Researcher: Which surface of the target does this minibinder cover? The target is an Actinomyces acylphosphatase: MSTPTGTQPPAPTRTVHALVSGTVQGVGFRYHCAYTAQDLGLVGQVRNLPDGDVEVMAQGAAPDVARLLTWLHHGPRWASVSRVTVTDLRPGALEATGFEITG

The starting binder has 92 residues: MKFEKKVPATFELAKDSKKVLVVLAKQLGGNKYELLPVNPKREEKGDKYEYSTILTAKRPGTHSLYIDFKAKNKDGSYEPQILIYTFEVLNN

Modeller: It covers one face of a helix and the edge of the neighbouring sheet. All the structures and outcomes we discuss are computed predictions, not laboratory measurements.

The binder's third strand pairs with that edge, its Tyr33 and Leu35 making backbone hydrogen bonds to target Val86 and Val84. Its second, sixth and seventh strands lay side chains against the helix. Each round modifies the baseline, meaning the best design so far.

Researcher: Before I put p.Ile82Leu on the order sheet, does it hurt binding?

Modeller: Yes, predicted binding suffers badly. Binder Ile82, on the seventh strand, rests against target Pro63, Ala66 and Arg67. With leucine, no reliable binding arrangement emerges. Both are hydrophobic but they branch at different carbons, so shape may matter here.

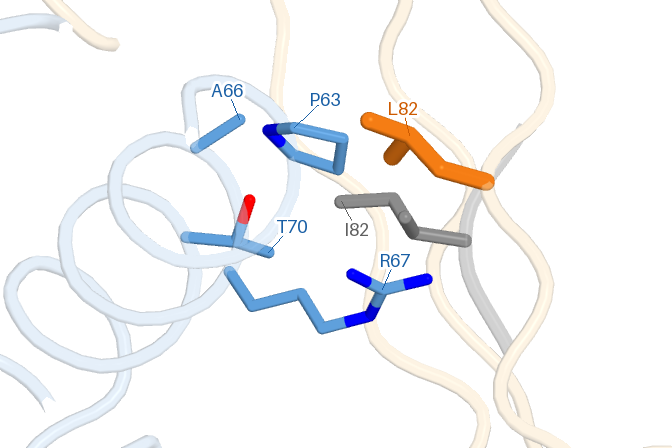
The p.Ile82Leu substitution beside target Pro63, Ala66 and Arg67, with the old side chain gray, the new one orange and target residues blue. Throughout, dashed lines are the polar contacts of just the one model drawn; the text follows the consensus of the predictions, so the two can differ.

Researcher: Explain briefly how p.Glu34Trp changes binding.

Modeller: It erodes predicted binding. Binder Glu34, on the third strand, only grazes target Arg83 and Val84. Tryptophan lies against Arg83, but elsewhere binder Tyr66 loses its hydrogen bond to target Arg14 and its contact with Leu69. Those losses, or removing a negative charge near arginine, may outweigh the added packing.

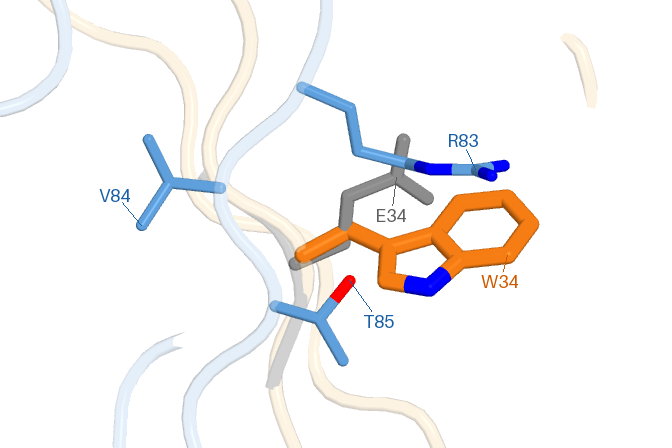
The p.Glu34Trp substitution beside target Arg83, Val84 and Thr85.

Researcher: Tighter or looser after p.Leu21Tyr with p.Tyr66Ile?

Modeller: Much looser, as modelled. Binder Leu21, on the second strand, contacts target His74, while Tyr66, on the sixth, reaches target Arg14, Ala66 and Leu69. The variant cannot be placed with confidence. Isoleucine lacks tyrosine's reach and hydroxyl, and a ring at 21 might crowd the helix; either could be responsible.

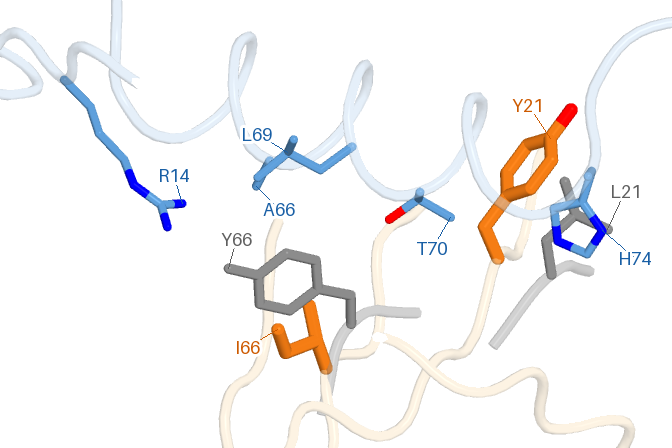
The p.Leu21Tyr and p.Tyr66Ile substitutions with target Arg14, Ala66, Leu69, Thr70 and His74.

Researcher: Would ordering p.Leu21Thr with p.Leu36Phe cost me any binding?

Modeller: No, the pair is predicted to help, and it becomes the baseline. Threonine gives up the packing on target His74 and just brushes Thr70. Binder position 36, on the third strand, hardly meets target His73 with either side chain. Nearby, though, binder Glu34 now forms a salt bridge with target Arg83 and packs against it and Thr85. A better-seated strand could explain the gain, but neither substitution can take the credit alone.

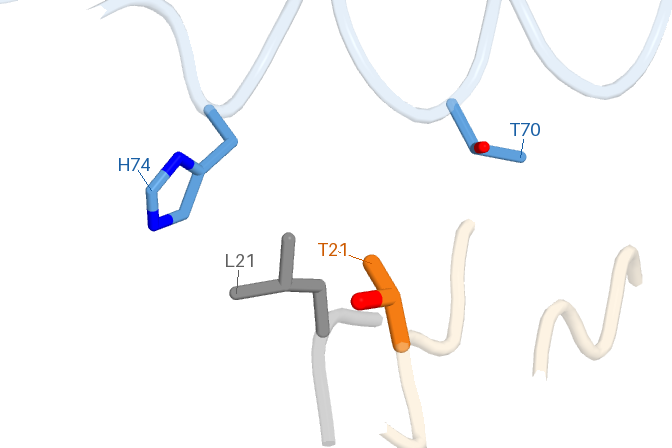
The p.Leu21Thr substitution beside target Thr70 and His74.

Researcher: What do p.Ala9Phe and p.Thr21Ser do to binding?

Modeller: They leave predicted binding about as is, so the baseline stands. Binder position 9, on the first strand, has no lasting target contact either way. Serine at 21 loses only a glancing touch on target Thr70, which presumably contributes little.

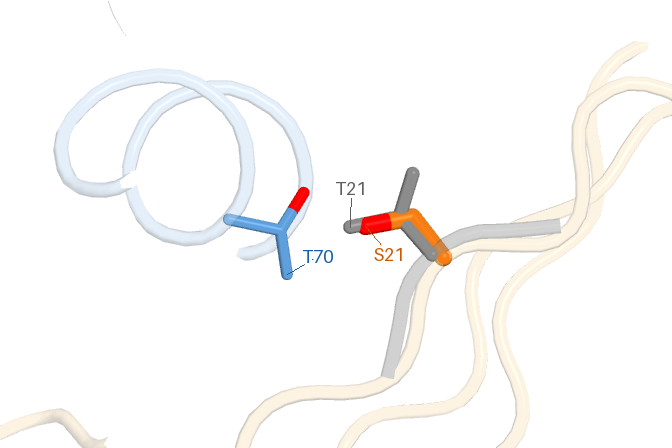
The p.Thr21Ser substitution beside target Thr70.

Researcher: Is binding tighter or looser with p.Pro8Lys and p.Thr10Ile?

Modeller: Neither, really, in the prediction. Both sit on the binder's first strand and engage the target neither before nor after, which probably explains the indifference. Neither is kept.

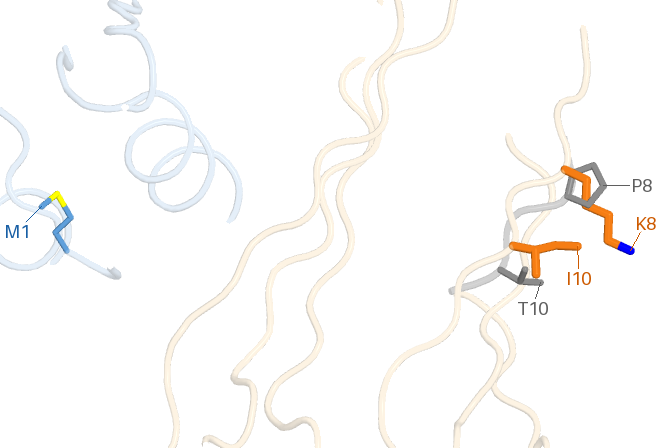
The p.Pro8Lys and p.Thr10Ile substitutions with target Met1.

Researcher: Before I order p.Leu35Lys with p.Phe87Trp, do they hurt?

Modeller: Yes, expected binding falls sharply. Binder Leu35 nestles against target Leu69, Val84 and Val86, where helix meets sheet, and binder Phe87, on the seventh strand, touches target Met1. The variant has no dependable docked position. Burying lysine's charge in that hydrophobic patch is a plausible cause, though this round cannot separate it from the bulkier tryptophan.

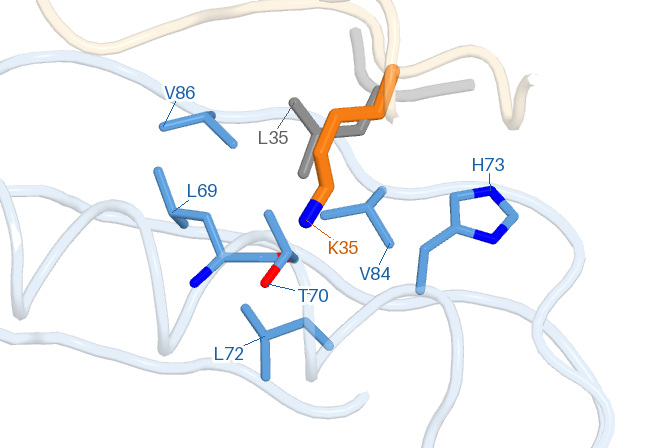
The p.Leu35Lys variant laid onto the earlier design's pose, with target Leu69, His73, Val84 and Val86.

Researcher: How do p.Thr21Leu and p.Lys58Glu change binding?

Modeller: They boost computed binding, and both join the baseline. Leucine regains its contact with target His74, although binder Tyr66 and Asp68 lose interactions with target Thr70. Position 58 reverses charge in a binder loop that makes no steady target contact. Since one improving pair removes Leu21 and another restores it, the contacts do not settle where this gain comes from.

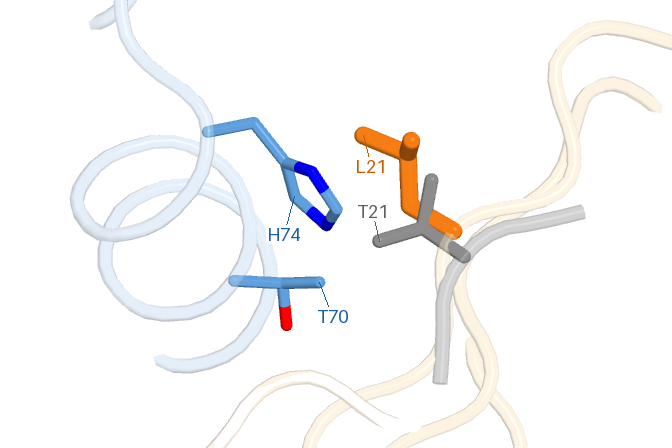
The p.Thr21Leu substitution beside target Thr70 and His74.

Researcher: Tighter or looser after p.Ala25Glu?

Modeller: Tighter, by prediction, and it carries forward. Alanine, on the binder's second strand, has no stable contact, whereas the longer, negative glutamate forms a salt bridge with target Arg14. Other contacts shift too: binder Lys32 gains a hydrogen bond to target Thr87, and binder Lys70 approaches the similarly charged target Arg67. The gain belongs to this one substitution, most likely through its salt bridge.

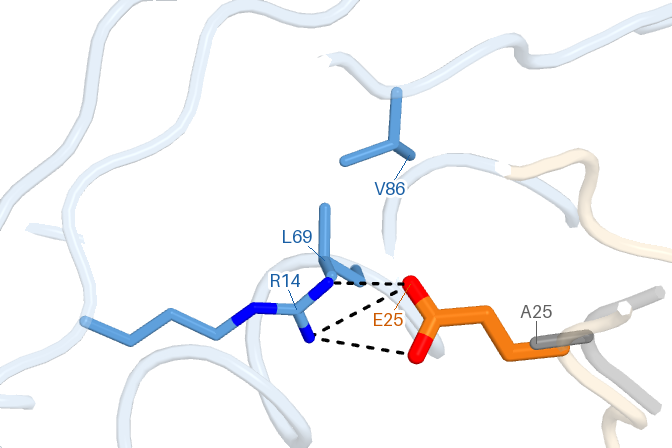
The p.Ala25Glu substitution beside target Arg14, Leu69 and Val86.

Researcher: If p.Phe36Leu and p.Tyr66Gln go on the order sheet, does binding suffer?

Modeller: Yes, the predicted loss is large. Glutamine makes a hydrogen bond to target Thr70, replacing tyrosine's bond to Arg14 and packing on Ala66. Leucine at 36 loses a faint contact with target His73, and binder Glu34 lets go of target Arg83 and Thr85. Those Glu34 contacts arrive in the round that introduces Phe36, hinting that its ring supports the strand, but either substitution could be costly.

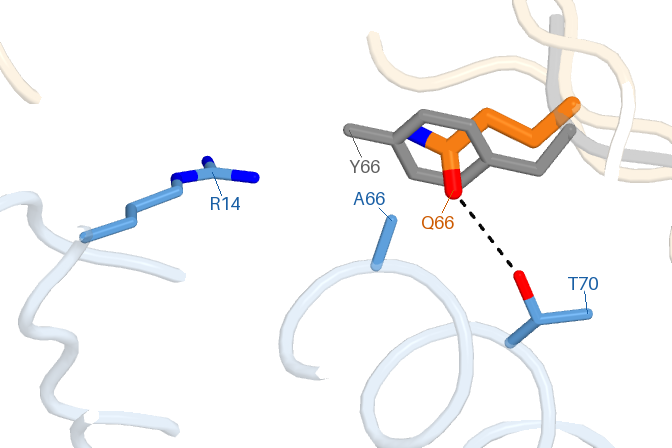
The p.Tyr66Gln substitution beside target Arg14, Ala66 and Thr70.

Researcher: How does binding respond to p.Glu25Pro with p.Ile82Arg?

Modeller: Modelled binding erodes severely. The pair removes the glutamate that bridges to target Arg14 and the isoleucine lying on target Ala66 and Arg67, and no trustworthy complex results. Proline may disrupt its strand's hydrogen bonding, while arginine may repel Arg67.

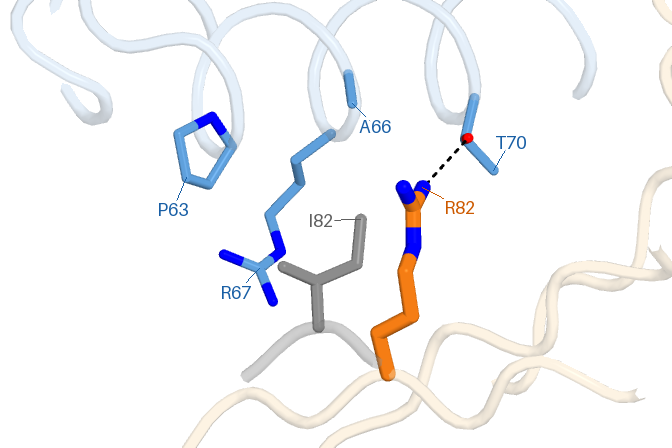
The p.Ile82Arg substitution beside target Pro63, Ala66 and Arg67.

Researcher: And p.Asp16Ser with p.Ser77Thr: tighter or looser?

Modeller: Predicted binding is much the same, and the baseline stays. Binder positions 16, in a loop, and 77, on the seventh strand, form no persistent target contacts with the old or new side chains.

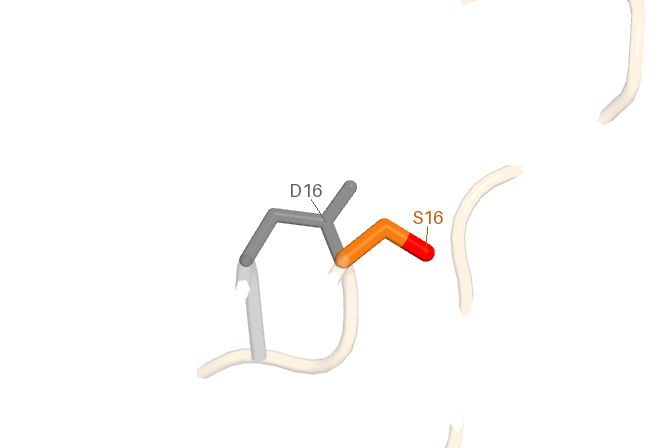
The p.Asp16Ser substitution, with no target residue near enough to draw.

Researcher: Is there any harm in ordering p.Glu34Ser with p.Tyr66Ile?

Modeller: Yes, computed binding suffers greatly. Serine makes a hydrogen bond to the backbone of target Val84 but forfeits the Arg83 salt bridge and the packing on Arg83 and Thr85. Isoleucine loses the bond to target Arg14 and merely skims Ala66 and Thr70. Losing links to both arginines may explain the drop.

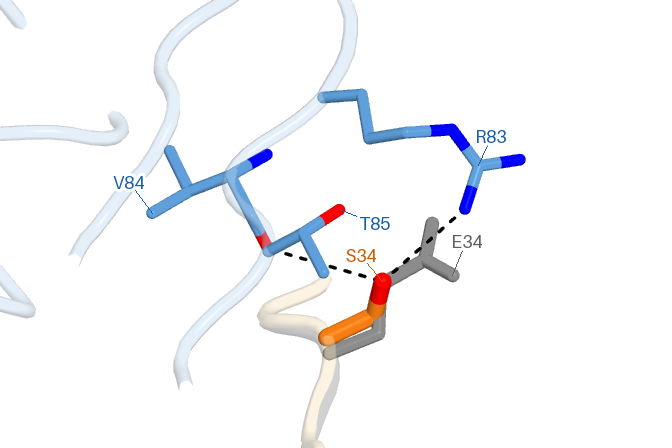
The p.Glu34Ser substitution beside target Arg83, Val84 and Thr85.

Researcher: Sum up the effect of p.Val22Gln with p.Ile82Gln.

Modeller: They strongly erode predicted binding. Binder Val22, on the second strand, scarcely reaches target His74, while Ile82 sits against target Ala66 and Arg67. With both made polar, the binder's placement is uncertain, so there are no new contacts to show which matters more.

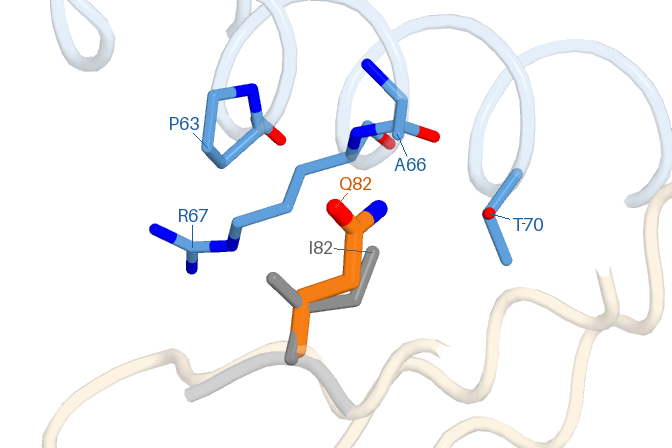
The p.Ile82Gln variant laid onto the earlier design's pose, with target Pro63, Ala66 and Arg67.

Researcher: Tighter or looser when p.Ile82Gln comes with p.Glu34Val?

Modeller: Far looser, the prediction says. Valine still touches target Arg83 but cannot form a salt bridge. Glutamine keeps contact with target Arg67 but loses Ala66, and binder Pro80 comes off Arg67. The grip seems to weaken on both sheet and helix.

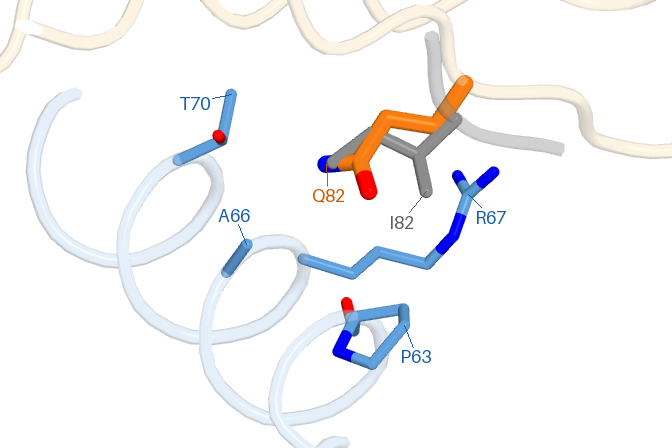
The p.Ile82Gln substitution beside target Pro63, Ala66, Arg67 and Thr70.

Researcher: Before I order p.Leu21Ser with p.Ile82Gln, does that hurt binding?

Modeller: No, it is predicted to be essentially neutral, and the baseline stays. Serine packs against target His74 and hydrogen-bonds to it, while glutamine here retains both Ala66 and Arg67. Binder Tyr66 and Asp68 gain interactions with target Thr70 while losing their links to Arg14 and Arg67, respectively. So glutamine at 82 can be tolerated, perhaps because it keeps its packing or because the new contacts compensate.

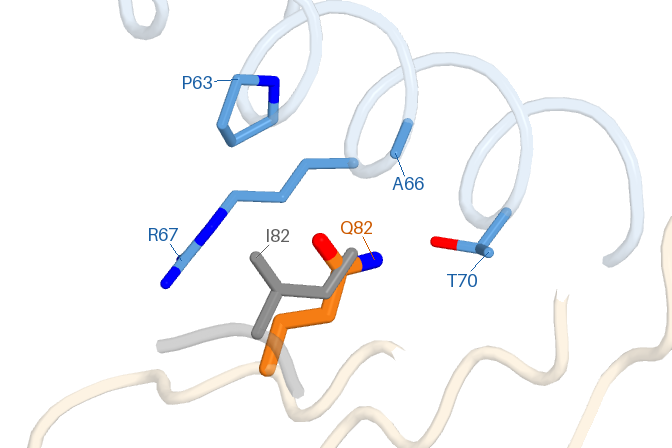
The p.Ile82Gln substitution with target Pro63, Ala66, Arg67 and Thr70.

Researcher: Which design ranks highest overall?

Modeller: The one differing from the start by p.Ala25Glu, p.Leu36Phe and p.Lys58Glu. Its predicted binding is far better, and its interface is modelled with confidence. Its sequence is: MKFEKKVPATFELAKDSKKVLVVLEKQLGGNKYELFPVNPKREEKGDKYEYSTILTAERPGTHSLYIDFKAKNKDGSYEPQILIYTFEVLNN

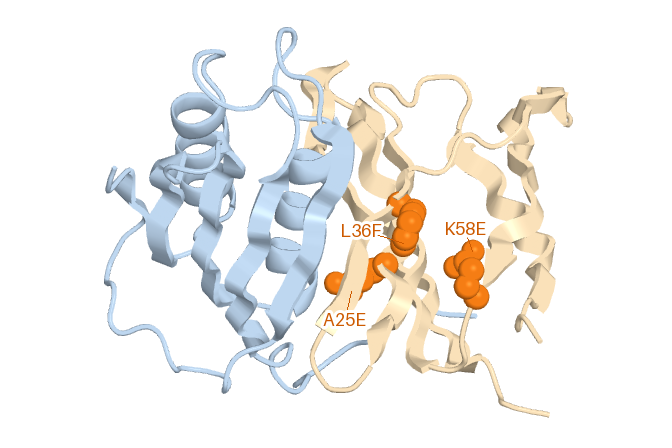
The final complex, with the target pale blue, the binder pale orange and side chains that differ from the start as orange spheres.

Researcher: What does this target want from a binder?

Modeller: The predictions favor a strand paired along target Val84 to Asp88, with hydrophobic binder Leu35 between sheet and helix. They favor glutamates at binder positions 25 and 34, facing target Arg14 and Arg83, with the clearest evidence at 25. Against the helix, they favor tyrosine at binder position 66, offering both packing and a hydrogen bond, and isoleucine at 82. Binder position 21 accepts leucine or a small polar residue, while Phe36 and Glu58 come from improving pairs and lack individual support.

The clearest thing to avoid is leucine at 82, followed by tryptophan at 34. Paired substitutions also argue, less directly, against positive charge at 35 or 82, proline at 25, and shorter side chains at 34 or 66.